# Reading a nanobody interface on a RelE/ParE family toxin

The binder covered a patch of two helices and an exposed strand edge on its target, a type II toxin-antitoxin system RelE/ParE family toxin from Bacteroidales. The patch mixed hydrophobic side chains with charged and polar ones. The binder was a nanobody of 124 residues.

Target sequence: MREVLISSSVSNKIDDLKDYLIFELKLSEEAAMRRIDRISDFLTSLHVSVDYPLCRFRKWRLLGYRCAVFEKRWVFAYELFEDGIIVKDMFHVSLLVE

Starting binder: QVQLVESGGGLVQAGDSLRLACAASGITLSSYSMGWFRQAPGKEREYIARINSKGSLKYYADSVKGRYTISRDNAKNTAYLQMNSLKPEDTANYYCAADSTNSFLTRESDYDYWGQGTQVTVSS

Co-folded model of the target and the binder:
Amino acid sequence: MREVLISSSVSNKIDDLKDYLIFELKLSEEAAMRRIDRISDFLTSLHVSVDYPLCRFRKWRLLGYRCAVFEKRWVFAYELFEDGIIVKDMFHVSLLVE
Amino acid sequence: QVQLVESGGGLVQAGDSLRLACAASGITLSSYSMGWFRQAPGKEREYIARINSKGSLKYYADSVKGRYTISRDNAKNTAYLQMNSLKPEDTANYYCAADSTNSFLTRESDYDYWGQGTQVTVSS
Repeated sequence: MREVLISSSVSNKIDDLKDYLIFELKLSEEAAMRRIDRISDFLTSLHVSVDYPLCRFRKWRLLGYRCAVFEKRWVFAYELFEDGIIVKDMFHVSLLVE
Repeated sequence: QVQLVESGGGLVQAGDSLRLACAASGITLSSYSMGWFRQAPGKEREYIARINSKGSLKYYADSVKGRYTISRDNAKNTAYLQMNSLKPEDTANYYCAADSTNSFLTRESDYDYWGQGTQVTVSS
């Protein structure tokens, strides 16, 4: 029963992803929305799921962030607080430095 | 005909609280994500909060985080915005909006239905 909050960075990146799917990848709006809906469902599931391990990426690990991975494609950095989690950022896995 | 009607605005003093309500007719809100926007005089409309249809995924703009709480009561077909520790800079016309997707989208163009707004004025 924990609340899931998303940051403005994540909210903006999800908006940008929708645009990318439609205008660059030429998906129909319906197909793009199905992809976005799956991301939203994944983020919602964090309110009941077991927490992911701390991020291996040094910057985020030092901040105490955990990294949730969706479909081996998207990484969501989040942190815990008393009554919930806040998702601080998201990145495509191809953009992360090991 | 779909209508969203905001209520609960008014004139208050800095530090006060207000609770805005957004009552819907013509649609069943349990299938909708709800957002709150505000527009201060001379400024662009600001996206300030969003809640998914189940109420488990939320967003708050940095300007209101920690002071505002979005909620919903699907049985009453109503969304709420609890505003605490109000400041003069919170003075604005507040709008609710409904989006038929379960996605977490923030743009004005993604919302299907809009209320006409309720004025909140916070005096120092």

Numbering runs sequentially along each chain and follows no antibody scheme. Every structure and outcome described here was computed, not measured.

At the start, the binder's CDR2 loop lay along the target's strand, with Ser56 and Lys58 making backbone hydrogen bonds to target Val4 and Ile6. CDR3 covered the helices, where binder Leu105 rested against target Lys18 and Met33. Binder Arg107 and Asp110 formed salt bridges with target Asp19 and Lys18, respectively. Each mutant was made from the running best and compared with it, and all mutations were in the binder.

## 1. Leu105→Asp

Per the predictions, Leu105→Asp appeared to compromise binding. Leucine had lain against the target's Lys18 and Met33, whereas the aspartate mutant had no reliable pose. A short, charged side chain was probably a poor substitute for that nonpolar contact, even with a lysine nearby. The starting design remained the running best.

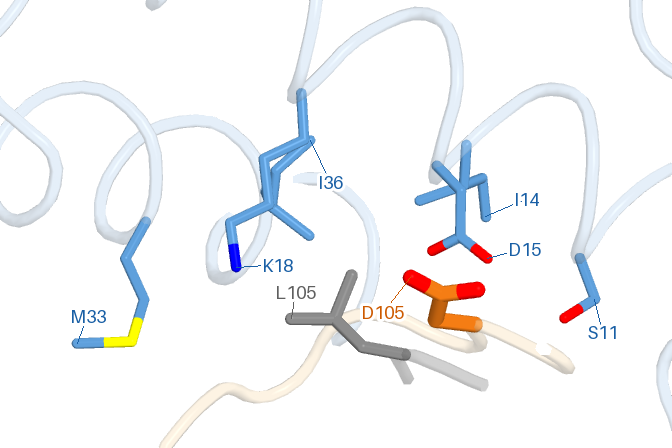
Leu105→Asp, with the old side chain in gray, the new one in orange and target residues, including Lys18 and Met33, in blue. Dashes in these pictures mark polar contacts in a single prediction; the discussion ignores those that don't recur across predictions.

## 2. Leu57→Arg and Leu105→Arg

For Leu57→Arg with Leu105→Arg, the predicted effect on binding was strongly unfavorable. Leu57 in CDR2 had touched target Val4 and Leu43, while Leu105 had touched Lys18 and Met33. The mutant could not be placed with confidence. Burying charge at either site could have been costly, but the two effects were inseparable, and neither mutation was kept.

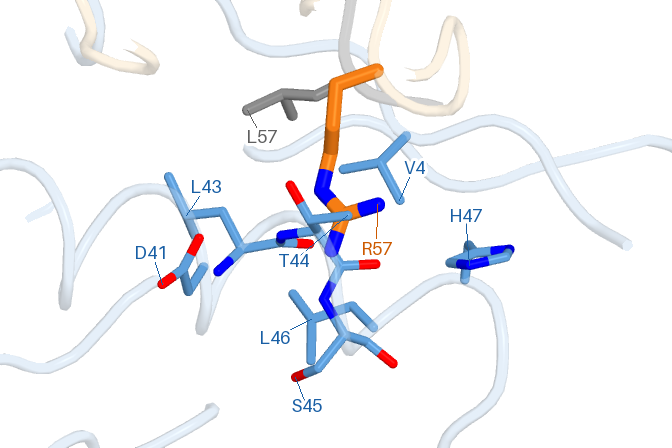
Leu57→Arg near target Val4, Leu43 and Thr44, with the mutant superimposed on the earlier design's pose.

## 3. Asn102→Glu

The binder with Asn102→Glu was expected to bind about as avidly as the running best. Both side chains only grazed target Asp37 and Ser40, which suggested that this CDR3 position was too peripheral for the added charge to matter much. Elsewhere, binder Thr106 settled against target Asp15, and binder Asp110 came near the like-charged target Glu29. Asn102 was retained.

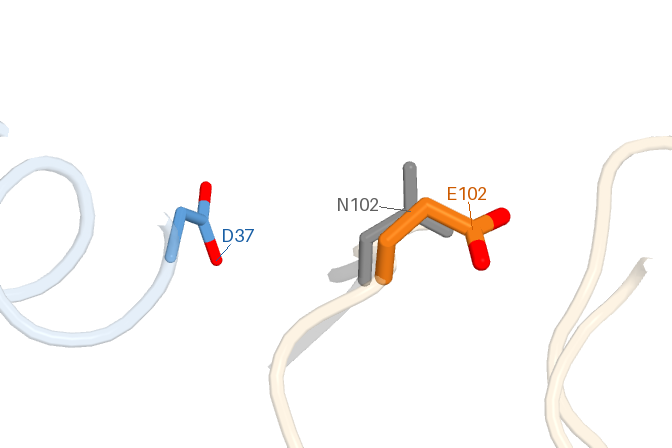
Asn102→Glu beside target Asp37.

## 4. Ser56→Thr

The short version for Ser56→Thr was a prediction of better binding. Both residues made a backbone hydrogen bond with target Val4 and leaned on His47, so the contacts did not explain the gain. Threonine's branched side chain often favors extended backbones and may have steadied this part of CDR2. The mutant became the running best.

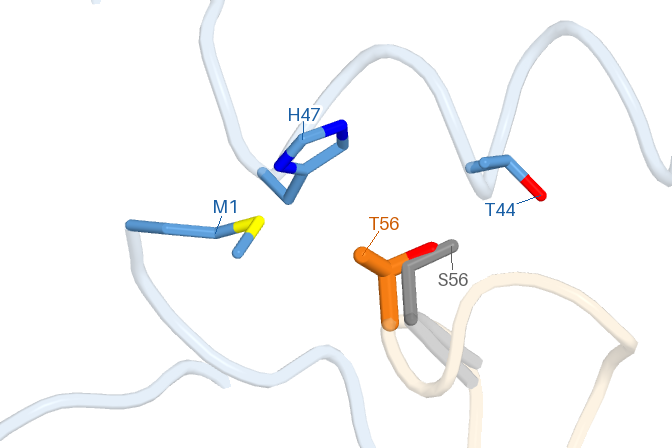
Ser56→Thr with target Met1, Thr44 and His47.

## 5. Ser103→Ile and Arg107→Leu

Together, Ser103→Ile and Arg107→Leu made the binder bind much worse in the model. In the running best, Ser103 only skimmed the target helix bearing Met33 and Asp37, while Arg107 lay against target Asp15 and formed a salt bridge with Asp19. No dependable pose emerged for the mutant. Losing the charge pair was a plausible cause, although the isoleucine could also have contributed. Both mutations were dropped.

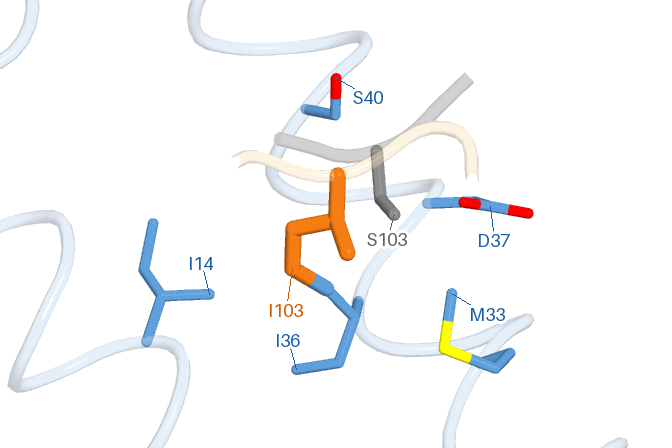
Ser103→Ile near target Met33, Ile36, Asp37 and Ser40.

## 6. Asp110→Glu

Asp110→Glu appeared neutral for predicted binding. The longer acid kept the salt bridge to target Lys18 and stayed close to the negative charge of Glu29. Binder Leu105 picked up contacts with target Ile14 and Asp15, without a clear benefit. This CDR3 position seemed to accept either length of acid, and Asp110 stayed.

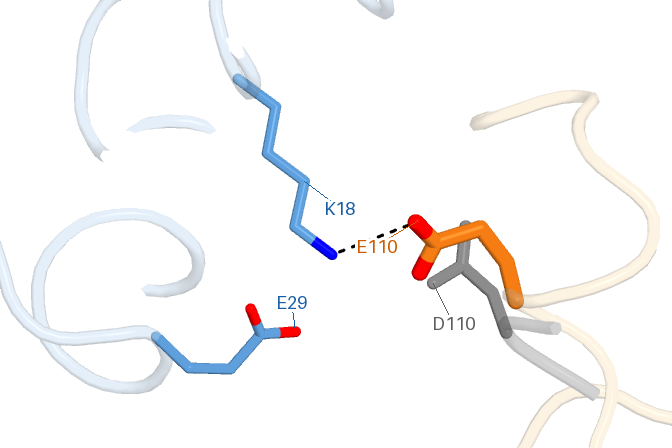
Asp110→Glu with target Lys18 and Glu29.

## 7. Ser103→Asn and Leu105→Ile

The computed effect of Ser103→Asn with Leu105→Ile was unfavorable. Asn103 rested on target Met33, which serine had only brushed. Ile105 left target Lys18 and Met33 for Ile14, Asp15 and Ile36. Isoleucine branches nearer the backbone than leucine and may have fitted less comfortably, but neither mutation could be blamed alone. The running best was unchanged.

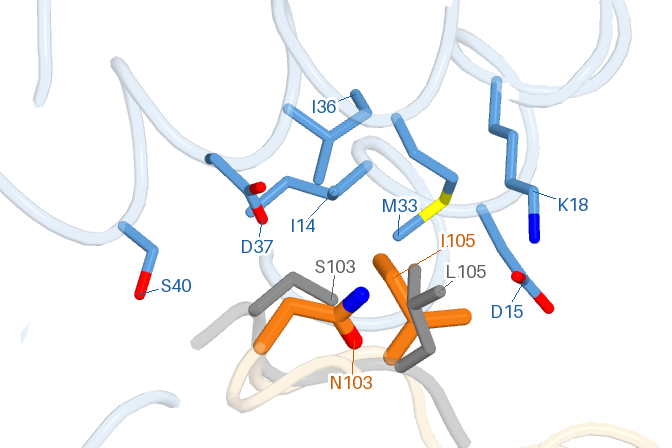
Leu105→Ile and Ser103→Asn among target Ile14, Asp15, Lys18, Met33 and Ile36.

## 8. Thr106→Ser

The binder with Thr106→Ser was predicted to bind more avidly than the running best. Serine preserved the side-chain hydrogen bond to target Asp15 and added one through its backbone, while neighboring Leu105 gained contact with target Ile14. Removing a methyl group perhaps let CDR3 settle closer to the helix. This mutant became the running best, carrying Thr56 and Ser106.

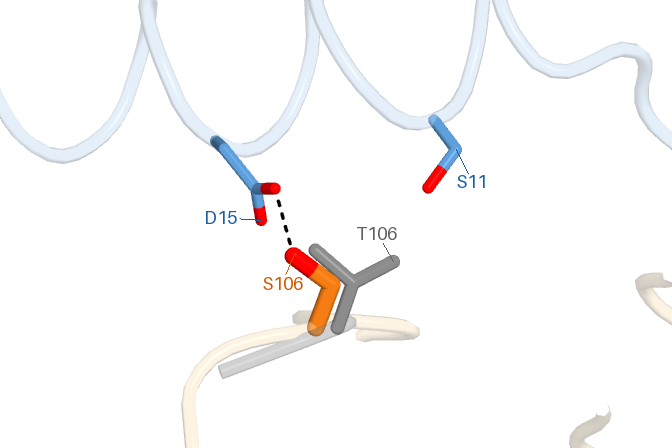
Thr106→Ser beside target Ser11 and Asp15.

## 9. Thr56→Ser and Leu105→Phe

For Thr56→Ser with Leu105→Phe, the forecast was better binding. The restored Ser56 kept its backbone bond to target Val4 but lost contact with His47. Leu105 had touched target Ile14, Lys18, Met33 and Ile36. Phenylalanine kept Ile14 and Ile36 and gave up the others to reach Ile6, Ser40 and Leu43, in a largely hydrophobic hollow between the helices and the strand.

The surrounding interface shifted too. Binder Arg50 gained a hydrogen bond to target Ser11, Leu57 reached target Ile6, and Arg107 bonded to the backbone of target Asp15. Binder Ser106 lost its bonds to Asp15, and Thr101 left target Met33. The ring's fit was an attractive explanation, although the two mutations were tested together. Both were carried forward.

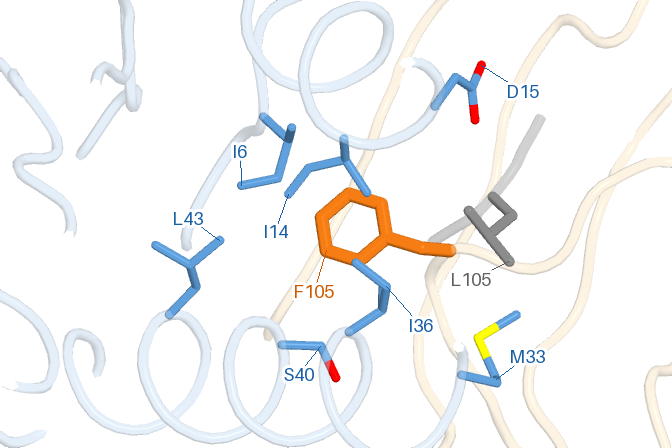
Leu105→Phe among target Ile6, Ile14, Ile36, Ser40 and Leu43.

## 10. Ser106→Asn

In the model, Ser106→Asn made the binder bind far worse. Serine by now only grazed target Met33, whereas asparagine formed hydrogen bonds with target Asn12 and, through its backbone, Asp15. Binder Phe104 and Phe105 gained contacts, but Arg50, Leu57 and the framework residue Asp62 lost theirs with target Ser11, Ile6 and Ser8, respectively.

The new bonds apparently came at the price of shifting the binder. Together with the threonine result, this suggested that position 106 suited a small side chain. Ser106 was kept.

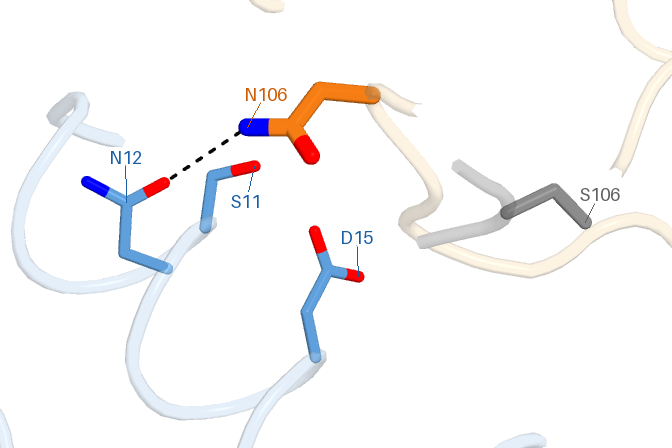
Ser106→Asn near target Ser11, Asn12 and Asp15, with the old binder superimposed on the new pose.

## 11. Thr101→Ser

Per the predictions, Thr101→Ser appeared to leave binding about the same. Neither residue made a persistent contact with the target, so the methyl group at this CDR3 position probably had little to contribute. Thr101 remained.

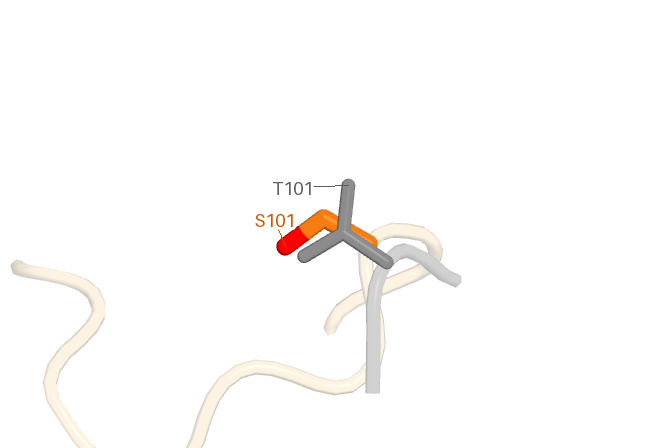
Thr101→Ser, with no target residue near enough to be drawn.

## 12. Phe105→Met

The predicted effect of Phe105→Met was strongly unfavorable. Methionine abandoned the hollow around target Ile6, Ile14, Ile36 and Leu43 and lay against Asp15 and Lys18. Binder Thr101, Ser103 and Ser106 recovered earlier contacts, but those that Arg50, Leu57 and Arg107 had gained in mutant 9 disappeared. A flexible hydrophobic chain seemed unable to anchor the loop as the rigid ring had, and Phe105 stayed.

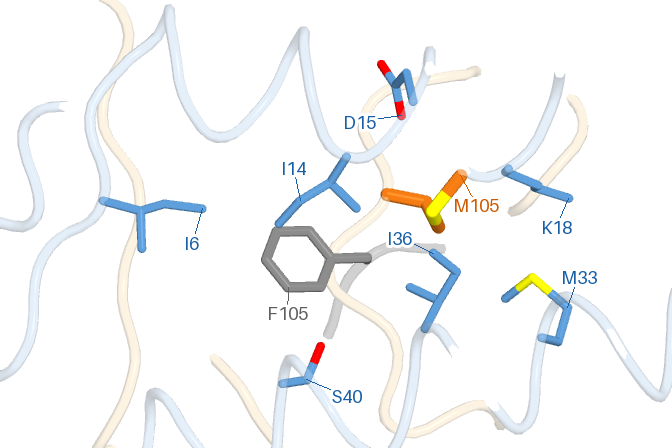
Phe105→Met with target Ile6, Ile14, Asp15, Lys18 and Ile36.

## 13. Arg50→Ser

The binder with Arg50→Ser was expected to bind less avidly than the running best. Arginine had reached from CDR2 to form a hydrogen bond with target Ser11, while serine made no lasting contact. Its hydroxyl was presumably too close to the backbone to span the gap. Arg50 was retained.

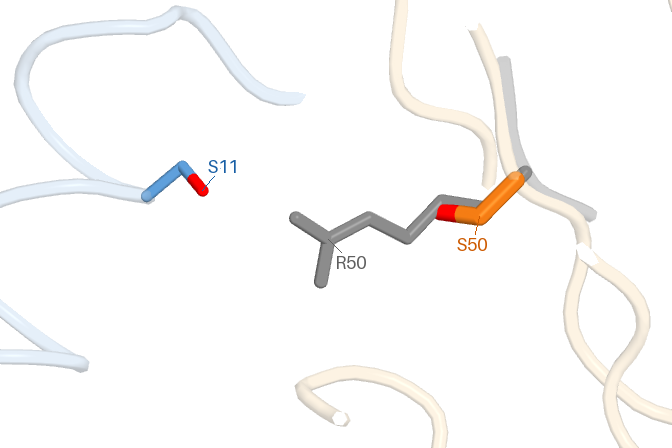
Arg50→Ser opposite target Ser11.

## 14. Phe105→Ile

The short version for Phe105→Ile was a prediction of much worse binding. Isoleucine sat on target Lys18 and Met33, as the original leucine had, and left the hollow. Binder residues 101 to 103 gained contacts along the helix, but Arg50 lost its bond to target Ser11 and Arg107 lost a salt bridge to target Asp15. As with methionine, hydrophobicity seemed insufficient without the ring's size and shape. The mutation was discarded.

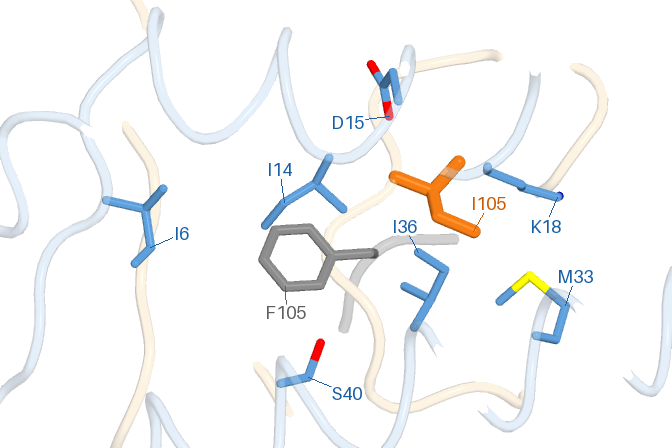
Phe105→Ile with target Ile6, Ile14, Lys18, Met33 and Ile36.

## 15. Arg107→Leu

On its own, Arg107→Leu made the binder bind far worse in the model. Arginine had formed salt bridges with target Asp15 and Asp19 and a hydrogen bond to the Asp15 backbone, despite lying near the positive Lys18. Leucine merely brushed Asp15 and Lys18. Binder Phe105 gained a backbone bond to Lys18, but Asp110 lost its salt bridge there. Arg107 thus appeared to support a network of charges, consistent with mutant 5, and it was kept.

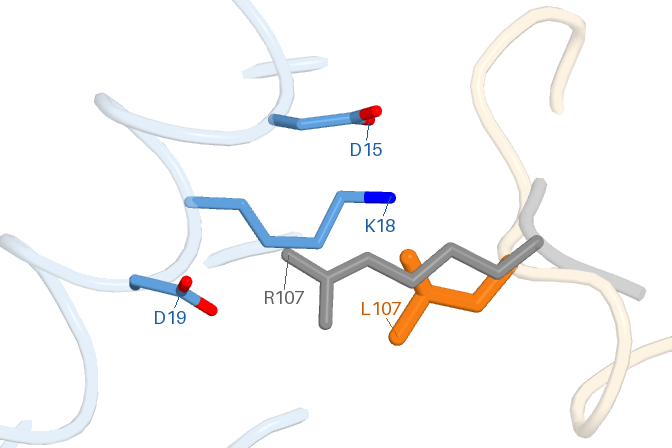
Arg107→Leu facing target Asp15, Lys18 and Asp19.

## 16. Arg50→Thr

Arg50→Thr appeared to compromise predicted binding severely. Like serine, threonine lost the hydrogen bond to target Ser11 and made no stable contact in its place. This time, binder Arg107 also lost its salt bridge with target Asp15, which may explain the larger penalty. Both short replacements pointed to a need for reach, and Arg50 stayed.

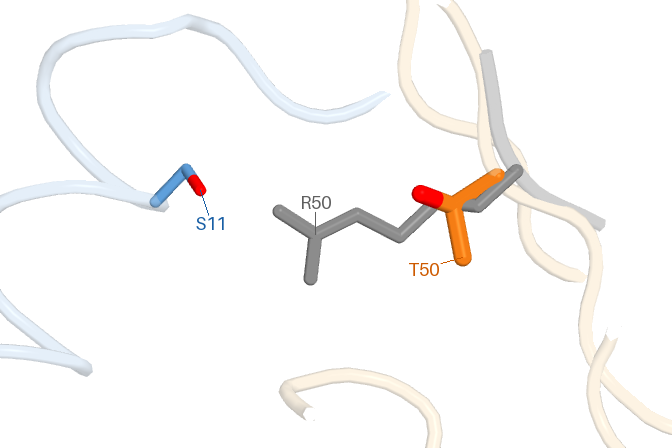
Arg50→Thr opposite target Ser11.

## 17. Ser103→Asp

The computed effect of Ser103→Asp was roughly neutral. Serine had touched target Met33 and formed a hydrogen bond with Asp37. Aspartate bonded to Asp37 through its backbone and lay against Ser40, but came near the like-charged Asp41. Binder Ser56 and Leu57 gained contacts with target Thr44, and Thr101 with Met33, while Leu57 left target Ile6 and Lys58 left target Leu5. These changes apparently balanced, and Ser103 was retained.

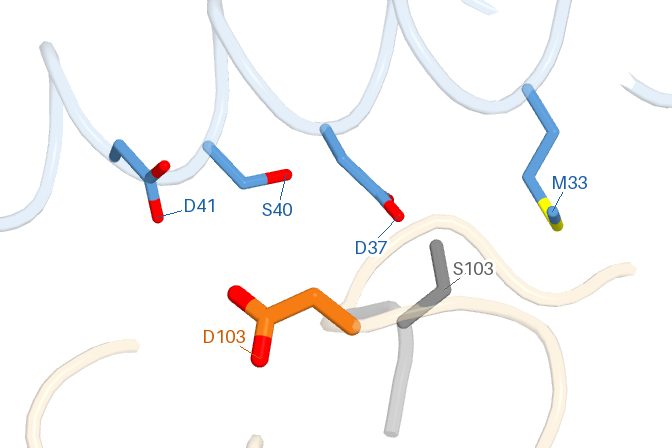
Ser103→Asp near target Met33, Asp37, Ser40 and Asp41.

## The overall best

Mutant 9 was the best design. It differed from the start only by Leu105→Phe and Thr106→Ser, since position 56 had returned to serine. It was predicted to bind far better than the starting binder, with moderate confidence in the modelled interface.

Final binder: QVQLVESGGGLVQAGDSLRLACAASGITLSSYSMGWFRQAPGKEREYIARINSKGSLKYYADSVKGRYTISRDNAKNTAYLQMNSLKPEDTANYYCAADSTNSFFSRESDYDYWGQGTQVTVSS

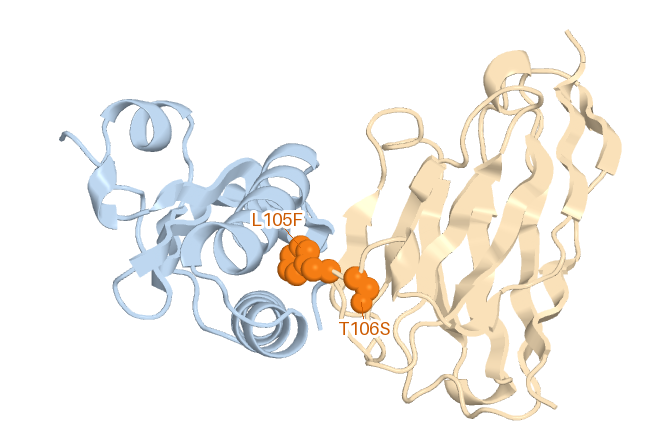
The whole final complex, with the target in pale blue, the binder in pale orange and the side chains that differ from the start as orange spheres.

## What this target wants from a binder

The predictions favored an aromatic anchor at binder position 105, where phenylalanine occupied the hollow lined by target Ile6, Ile14, Ile36, Ser40 and Leu43. Beside it, they favored a small serine at 106. They also favored arginine at 107, facing target Asp15 and Asp19, and at 50, reaching target Ser11. Either acid served at 110, opposite target Lys18.

Along the target's strand, the best model retained backbone pairing through binder positions 56 and 58, a salt bridge from Lys58 to target Glu3, and packing by Leu57, Tyr59 and Phe104 around target Ile6. These features were not tested individually, although threonine at 56 had been favored over serine in an earlier background. Positions 101 to 103 tolerated the single polar substitutions tried.

The predictions argued against charged or aliphatic residues at 105, a larger residue at 106, leucine at 107 and short side chains at 50. They also discouraged adding local hydrogen bonds at the cost of contacts across the rest of the interface.